Researcher: A tryptophan in a loop stands out on the mostly helical face we are considering. The target is a ComN-like post-transcriptional regulator from Longibaculum muris, possibly a single domain of it.

Target sequence: MNTEEMMNQIEILCTSLSKKNYAEHIQKGYNLLKEWYDLGYKKDDVYHILHQYYQNLDDELISDFIADLMDNIVGWCSPQMRIWKD

The binder is a nanobody, numbered sequentially along its chain, and it starts as: QVQLVESGGGLVQAGGSLRLSCAASERTSRIIKQGWFRQAPGKEREFVAAIKRALGFTDYADSVKGRFTISRDNNKNTISLQMNSLKPEDTAVYYCAARVLESDEDGKPPKTHWGQGTQVTVSS

In silico complex, binder last:
């Protein structure tokens, strides 16, 4: 999977995001990050892609969503939710 | 530069309660989360709880869920951790932390800003 495909999958989750489905969408986004880890993508590269997307957002709910996914990368979560262990 | 100061640690019997507080030295829009981590002797520092700046959503480690409550003061740079039903395994140094999204990130994860830590000891 290439960078463009990663962003397309993330954008799909963002387009239909609501307070009602937020938890479901976080789980889907988390599973996408796990797939990217399993495919050998580097922590800093995945973080950078999400961070660039984050910087261009003006919607508070979508900004929160992307920040939450980045937290699973940097370890601002319970230990079992960390994806990159280093 | 963000500097964090914890208070409220101490010695308490199992089943007791403590309230920790953490004051940030300055406000900055780049703080996206504030929270608590803890480190017991011989163990890695572990996540305890966090509160998001924007919408105020909270997150808790499974081991403290239902017993600990994180909160933030209106218009203040202070967060608190109410710790109820304390157990001996909660004994640790508790660190206040701030997650900051730096504008000059070059694809590297941002650094966490840490406080000095406050000791919590729960006697059996």
């Amino acid at each position: 999977m290439n960078t463009e495909e990663m962003m397309n999958q993330i954008e799909i989750l963002c387009t239909s995001l609501s307070k009602k489905n937020y938890a479901e969408h976080i789980q889907k986004g988390y599973n996408l990050l796990k797939e990217w880890y399993d495919l050998g993508y580097k922590k800093d590269d995945v973080y950078h892609i999400l961070h660039q997307y984050y910087q261009n957002l003006d919607d508070e709910l979508i900004s929160d969503f992307i920040a939450d996914l980045m937290d699973n990368i940097v370890g601002w979560c319970s230990p079992q939710m960390r994806i990159w262990k280093d | 530069q963000v500097q964090l100061v914890e208070s409220g640690g101490g010695l308490v019997q199992a089943g007791g309660s403590l309230r920790l507080s953490c004051a940030a030295s300055e406000r900055t829009s780049r703080i996206i989360k504030q929270g608590w981590f803890r480190q017991a002797p011989g163990k890695e520092r572990e996540f305890v709880a966090a509160i998001k700046r924007a919408l105020g959503f909270t997150d808790y480690a499974d081991s403290v869920k239902g017993r600990f409550t994180i909160s933030r003061d209106n218009n203040k740079n202070t967060i608190s951790l109410q710790m109820n039903s304390l157990k001996p395994e909660d004994t640790a140094v508790y660190y206040c932390a701030a997650r900051v999204l730096e504008s000059d990130e070059d694809g590297k994860p941002p650094k966490t800003h840490w406080g000095q830590g406050t000791q919590v000891t729960v006697s059996s």

Modeller: Every structure and binding effect here is inferred by computation, not observed.

Researcher: What does threonine in place of Gly107, in the binder's CDR3, do?

Modeller: The starting design has no reliable pose, so the glycine has no contacts to assign. The variant scores about level, its placement stays uncertain, and we keep the starting design.

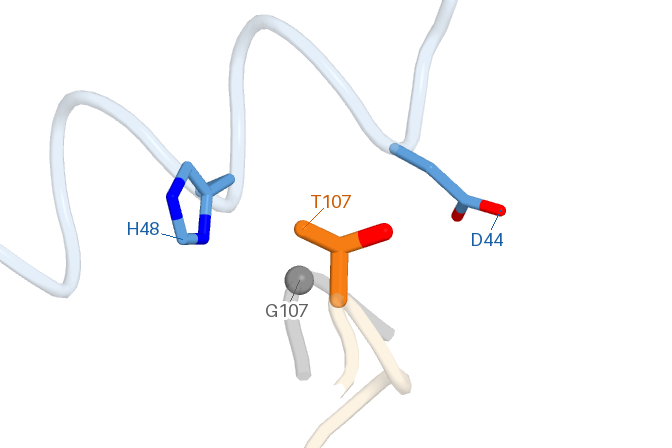
Threonine in place of Gly107 near target Asp44 and His48, with the old side chain gray, the new orange and target residues blue. In every panel, a dashed line is a polar contact in that particular model; the text counts only contacts that most of the models share.

Researcher: And lysine in place of Arg99 with leucine in place of Pro110, both in CDR3?

Modeller: Neither original residue has a known partner. The pair is predicted to be tolerated without gain. There is still no trustworthy pose to interpret, and neither is kept.

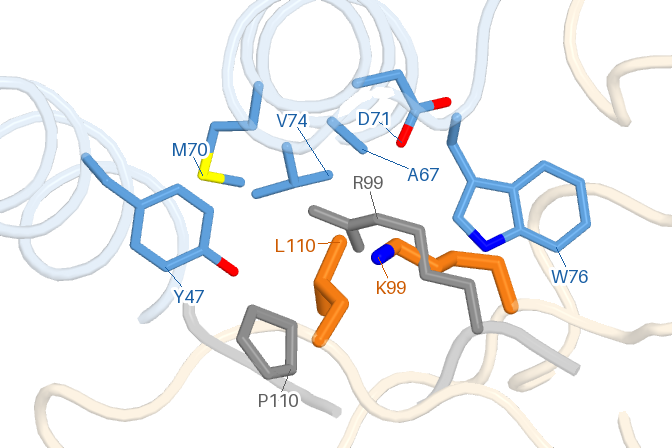
The substitutions at 99 and 110, with target Tyr47, Asp71, Val74 and Trp76.

Researcher: What about lysine in place of Ile31, in CDR1?

Modeller: The isoleucine's contacts are likewise unknown. This is predicted to improve binding greatly, and it becomes the best design so far. The lysine makes no stable contact with the target, so direct interactions do not explain the gain.

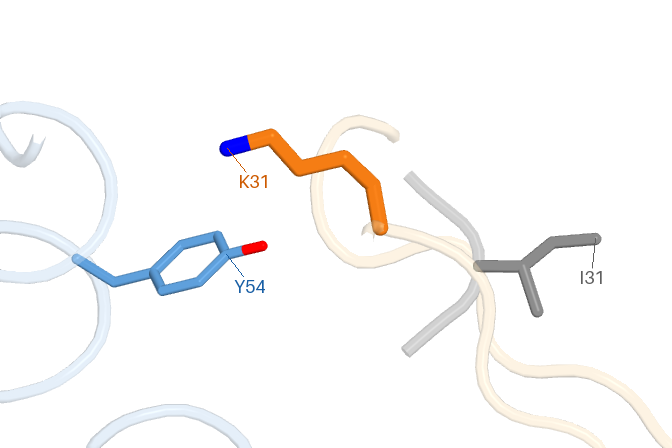
Lysine in place of Ile31 near target Tyr54, with the old binder laid onto the new pose.

Researcher: Binder Gln34, in CDR1, only grazes target Trp76. What happens with glycine in its place?

Modeller: The modelled interface deteriorates, so glutamine stays. Glycine grazes Trp76 too, but binder Asp104 loses its hydrogen bond to target Tyr47 and its packing on His51. The effect may be indirect.

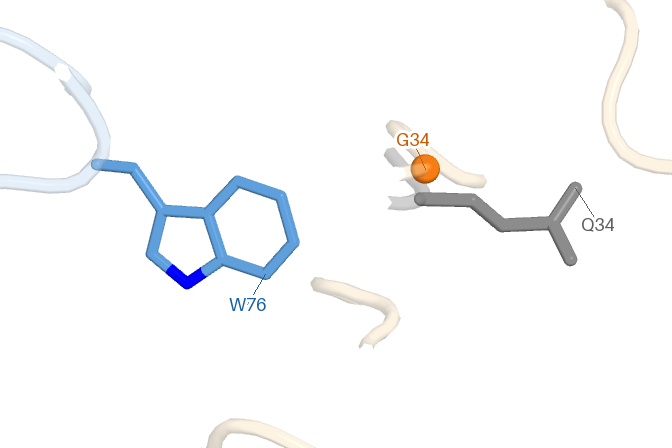
Glycine in place of Gln34, beside target Trp76.

Researcher: Phe57, in CDR2, rests against target Tyr22 and Ala23. How does glutamine fare in its place?

Modeller: It scores below the best design so far and is dropped. Glutamine hardly reaches Tyr22, and several contacts elsewhere disappear. A polar amide probably covers this aromatic patch less well than a hydrophobic side chain.

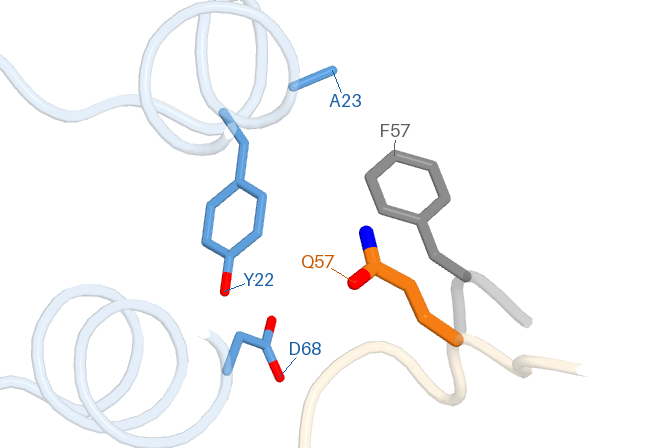
Glutamine in place of Phe57, with target Tyr22, Ala23 and Asp68.

Researcher: Suppose glycine goes in place of Arg30, in CDR1, and phenylalanine in place of Leu101, in CDR3?

Modeller: Arg30 forms a salt bridge with target Glu60. Leu101 packs against target Tyr54, Ala67 and Met70, and its backbone hydrogen-bonds to His51. Together the substitutions are predicted to be advantageous, and both carry forward. Glycine has no lasting contact, while phenylalanine keeps the leucine's packing and extends it to target Tyr47, Asp71 and Val74. The ring plausibly fills this largely hydrophobic surface better, though neither substitution is isolated.

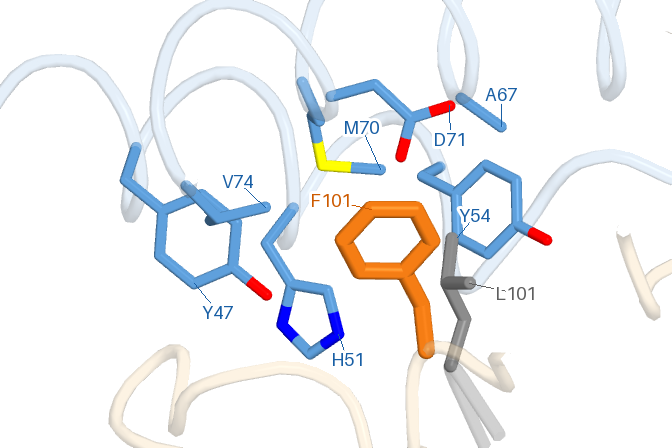
Phenylalanine in place of Leu101, among target Tyr47, Tyr54, Ala67, Met70 and Val74.

Researcher: What about phenylalanine in place of both Gly35 and Leu55, with tyrosine in place of Asp106?

Modeller: Gly35, in CDR1, brushes target Trp76; Leu55, in CDR2, lies against Lys19 and Tyr22; Asp106, in CDR3, skims His48. The combination is predicted to impair binding and is set aside. The pose shifts: binder Phe35 packs on Trp76, but binder Lys33 and Ala50 stop doing so. Binder Phe55 retains only Tyr22, and Tyr106 finds no steady partner. The added bulk may displace the binder.

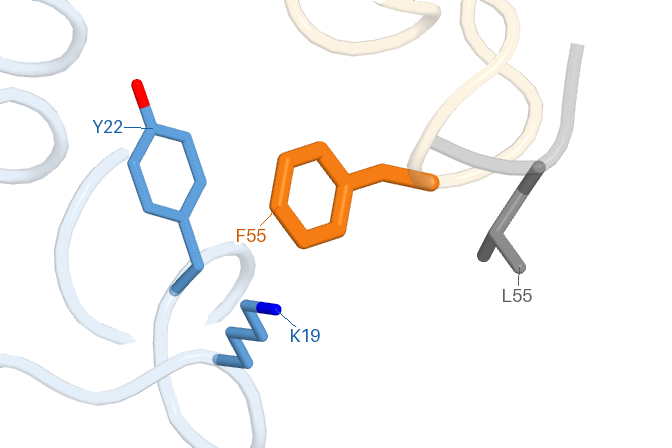
Phenylalanine in place of Leu55 by target Lys19 and Tyr22, with the old binder laid onto the new pose.

Researcher: Lys52, in CDR2, makes a salt bridge with target Asp68. What does glutamine do in its place?

Modeller: The modelled interface improves, making this the best design so far. The glutamine hydrogen-bonds to target Asp68 and Tyr22, and packs on the tyrosine. An amide can both donate and accept hydrogen bonds, which may suit this mixed spot better than a charge.

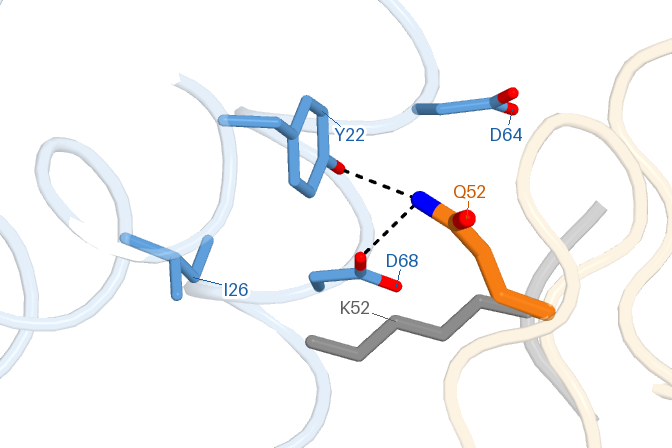
Glutamine in place of Lys52, with target Tyr22, Asp64 and Asp68.

Researcher: And arginine in place of Lys108, whose CDR3 backbone hydrogen-bonds to target Tyr47?

Modeller: Predicted binding is essentially unchanged, so lysine remains. Arginine keeps the bond, as expected when the side chain takes no part, though binder Ser103 loses a backbone hydrogen bond to target Gln55.

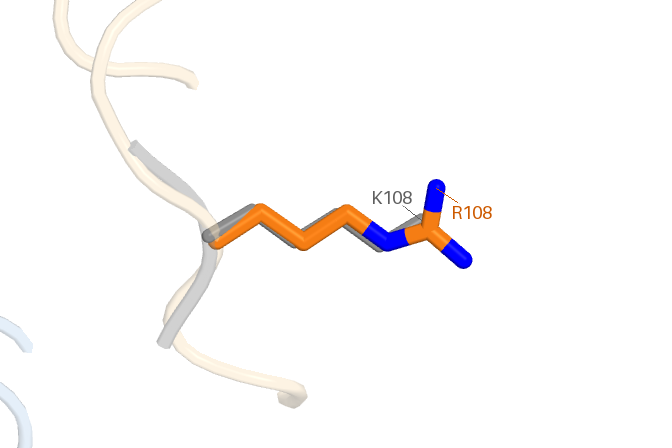
Arginine in place of Lys108, with no target residue close enough to draw.

Researcher: Ala54, in CDR2, scarcely meets target Asp64. What about arginine in its place?

Modeller: That variant scores above the best design so far and replaces it. Arginine forms salt bridges with target Glu60 and Asp64, and binder Arg99 gains one with Asp68. A long, positive side chain seems to reach acids that alanine leaves unpaired.

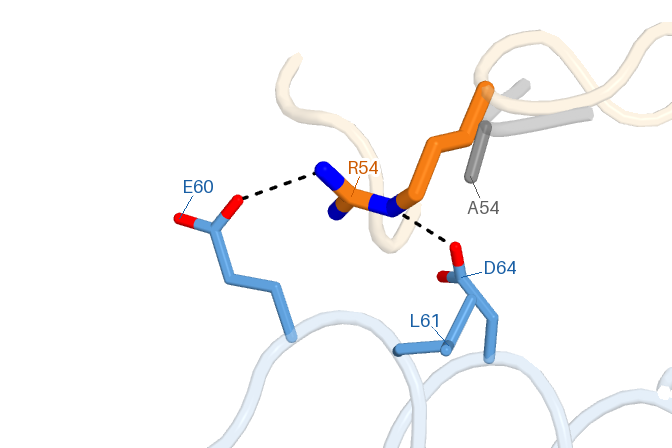
Arginine in place of Ala54, with target Glu60, Leu61 and Asp64.

Researcher: What if leucine goes in place of Phe101, Lys108 and Thr112, all in CDR3?

Modeller: Phe101 covers the patch around target Met70, Lys108 has its backbone bond to Tyr47, and Thr112 packs on and hydrogen-bonds to Trp76. The set is predicted to be damaging and is not kept. Leu101 gives up target Tyr47, Asp71 and Val74; Leu108 packs on Asp44 and Tyr47 without the bond; Leu112 only packs on Trp76. This fits a preference for the ring at 101, but the lost hydrogen bonds could also matter.

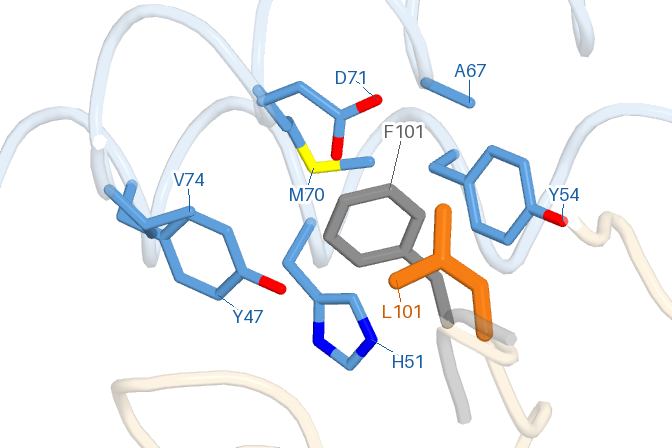
Leucine in place of Phe101, among target Tyr47, Tyr54, Met70, Asp71 and Val74.

Researcher: Lys33, in CDR1, pairs with target Asp68 and Asp71 and leans on Trp76. How does histidine do in its place?

Modeller: It is predicted to impair binding, so lysine is retained. Histidine hydrogen-bonds to Asp71 and still packs on Trp76, but the salt bridges vanish. Being shorter and mostly neutral, it probably complements these acids poorly.

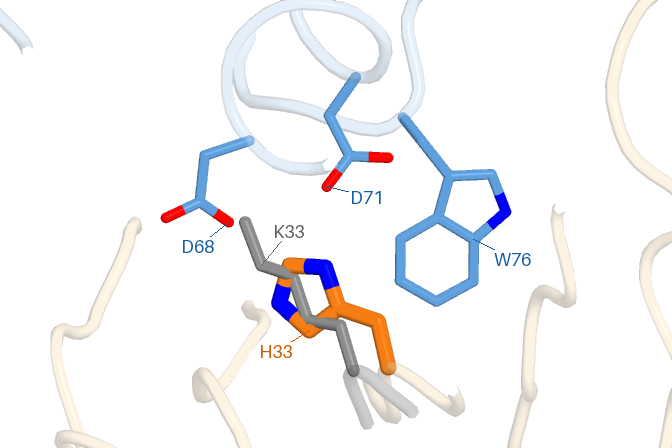
Histidine in place of Lys33, with target Asp68, Asp71 and Trp76.

Researcher: And glycine in place of Gln34, leucine in place of Phe57 and isoleucine in place of Thr112?

Modeller: Gln34 grazes target Trp76, Phe57 covers Tyr22 and Ala23, and Thr112 both bonds to and packs on Trp76. This variant scores above the best design so far, and all three carry forward. Glycine still grazes Trp76, leucine keeps Tyr22, and isoleucine packs on Trp76 without the bond. Hydrophobic contact may suffice at 57 and 112, but the contacts offer no clear cause. Glycine at 34 scored lower alone in an earlier background, so context may matter.

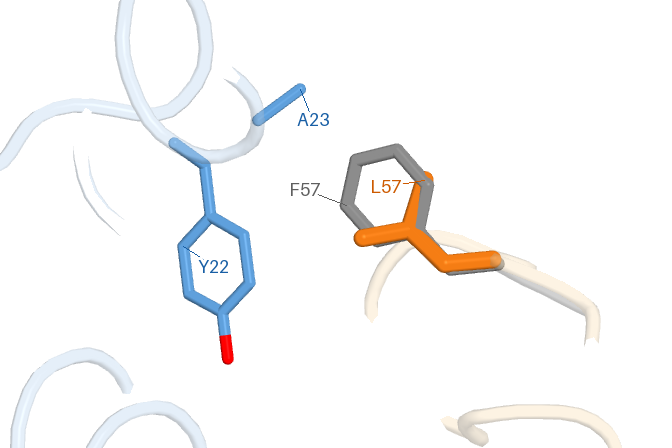
Leucine in place of Phe57, with target Tyr22 and Ala23.

Researcher: In CDR3, what about isoleucine in place of Gly107 and asparagine in place of Pro110?

Modeller: Gly107 hydrogen-bonds through its backbone to target His51, and Pro110 sits against Val74. The modelled interface deteriorates, and both are discarded. Isoleucine packs on target Asp44 and Tyr47 instead, asparagine has no stable contact, and binder Ser103 leaves target Gln55. Glycine and proline may help shape this loop.

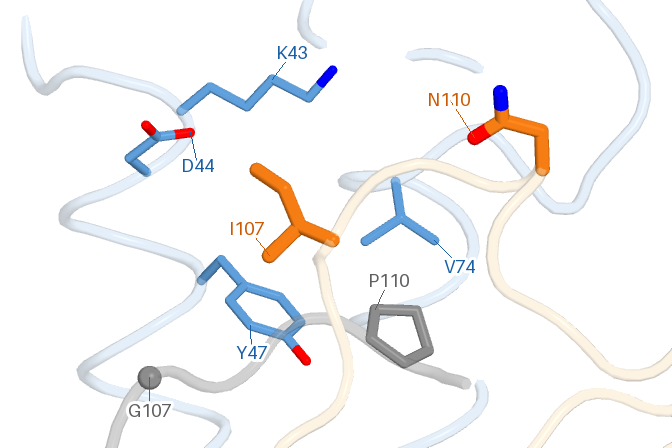
The substitutions at 107 and 110 near target Asp44, Tyr47 and Val74, with the old binder laid onto the new pose.

Researcher: Binder Arg54 pairs with target Glu60 and Asp64 and touches Leu61. What does tyrosine do in its place?

Modeller: It scores below arginine, which stays. The tyrosine packs on target Lys19, Glu60 and Leu61, with a backbone hydrogen bond to Asp64. That apparently cannot replace the charge pairing, even though binder Arg53 picks up Glu60.

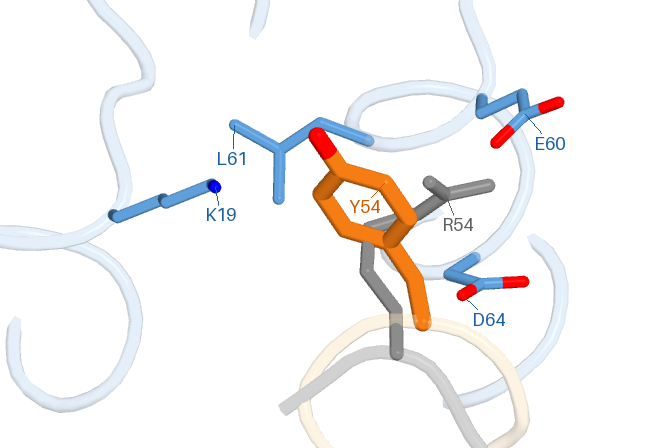
Tyrosine in place of Arg54, with target Lys19, Glu60, Leu61 and Asp64.

Researcher: And phenylalanine in place of Arg54, with valine in place of Gly107?

Modeller: The arginine holds those same acids, and the glycine bonds to target His51. This pairing is predicted to be damaging and goes no further. Phenylalanine merely packs on Glu60 and Asp64, while valine trades the bond for packing on target Tyr47, His48 and His51. Either loss could be responsible.

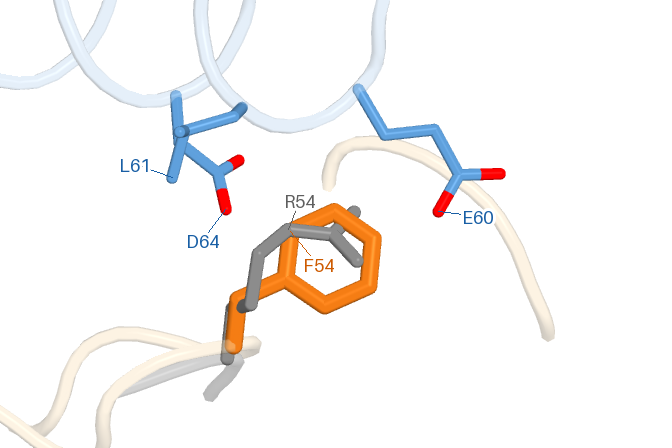
Phenylalanine in place of Arg54, with target Glu60, Leu61 and Asp64.

Researcher: Arg99, in CDR3, forms a salt bridge with target Asp71 and packs on Trp76. What about tyrosine in its place?

Modeller: Predicted binding is severely impaired, so arginine remains. Tyrosine packs on target Asp71, Val74 and Trp76, but the salt bridge goes, as does that between binder Lys33 and target Asp68. A neutral ring probably crowds Asp71 without balancing its charge.

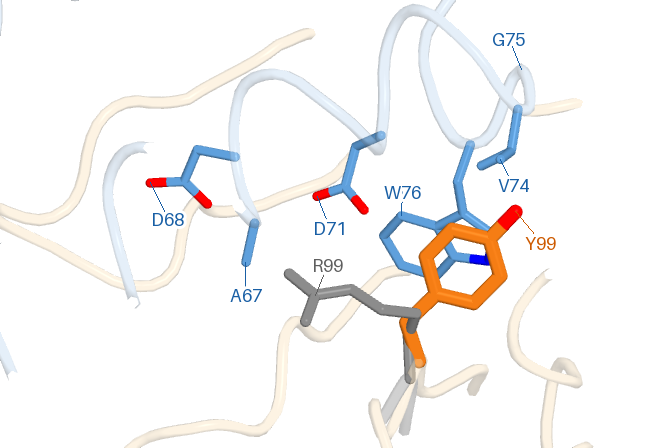
Tyrosine in place of Arg99, with target Asp68, Asp71, Val74 and Trp76.

Researcher: What does glycine do in place of Asp106, which hydrogen-bonds to target Gln55?

Modeller: It is predicted to be tolerated, with no clear gain, and is not adopted. Glycine only brushes target His48, suggesting that the aspartate's bond contributes little.

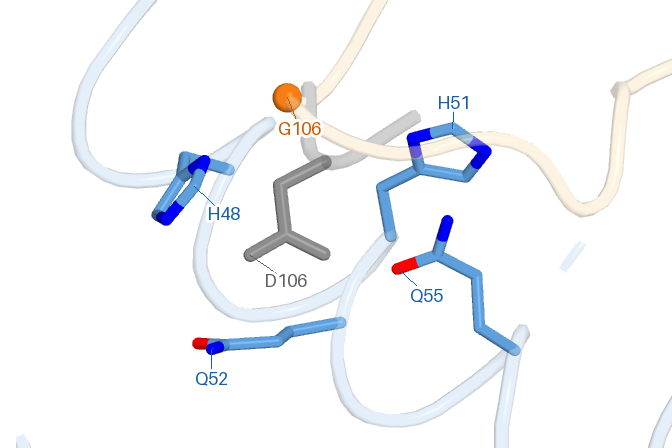
Glycine in place of Asp106, with target His48, His51 and Gln55.

Researcher: Which design is best overall?

Modeller: The one that adds Gly34, Leu57 and Ile112 to the binder's Gly30, Lys31, Gln52, Arg54 and Phe101. It scores far above the start and has a confidently predicted interface.

Its sequence is: QVQLVESGGGLVQAGGSLRLSCAASERTSGKIKGGWFRQAPGKEREFVAAIQRRLGLTDYADSVKGRFTISRDNNKNTISLQMNSLKPEDTAVYYCAARVFESDEDGKPPKIHWGQGTQVTVSS

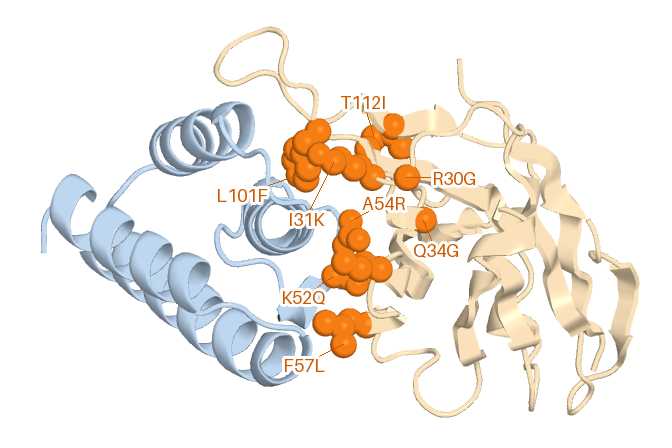
The final complex, with the target pale blue, the binder pale orange and side chains that differ from the start as orange spheres.

Researcher: So what does this target want from a binder?

Modeller: The predictions favor long, positive side chains facing its acids: binder Lys33 for Asp68 and Asp71, Arg99 for Asp71, and Arg54 for Glu60 and Asp64. Binder position 52 does better with glutamine, linking target Tyr22 and Asp68. Lysine is favored over isoleucine at 31, for reasons the contacts leave open.

Around these, the favored design has hydrophobic cover, although much of that evidence comes from combined substitutions. Binder Phe101 fills the patch around target Met70, Leu55 and Leu57 meet Tyr22, and Phe37, Ala50 and Ile112 surround Trp76. The CDR3 backbone bonds to target Tyr47, His51 and Gln55.

The predictions argue against rings replacing the positive side chains, glutamine at 57 and, less certainly, bulky branched residues at 107. Extra packing does not appear to repay a lost salt bridge on this acidic face.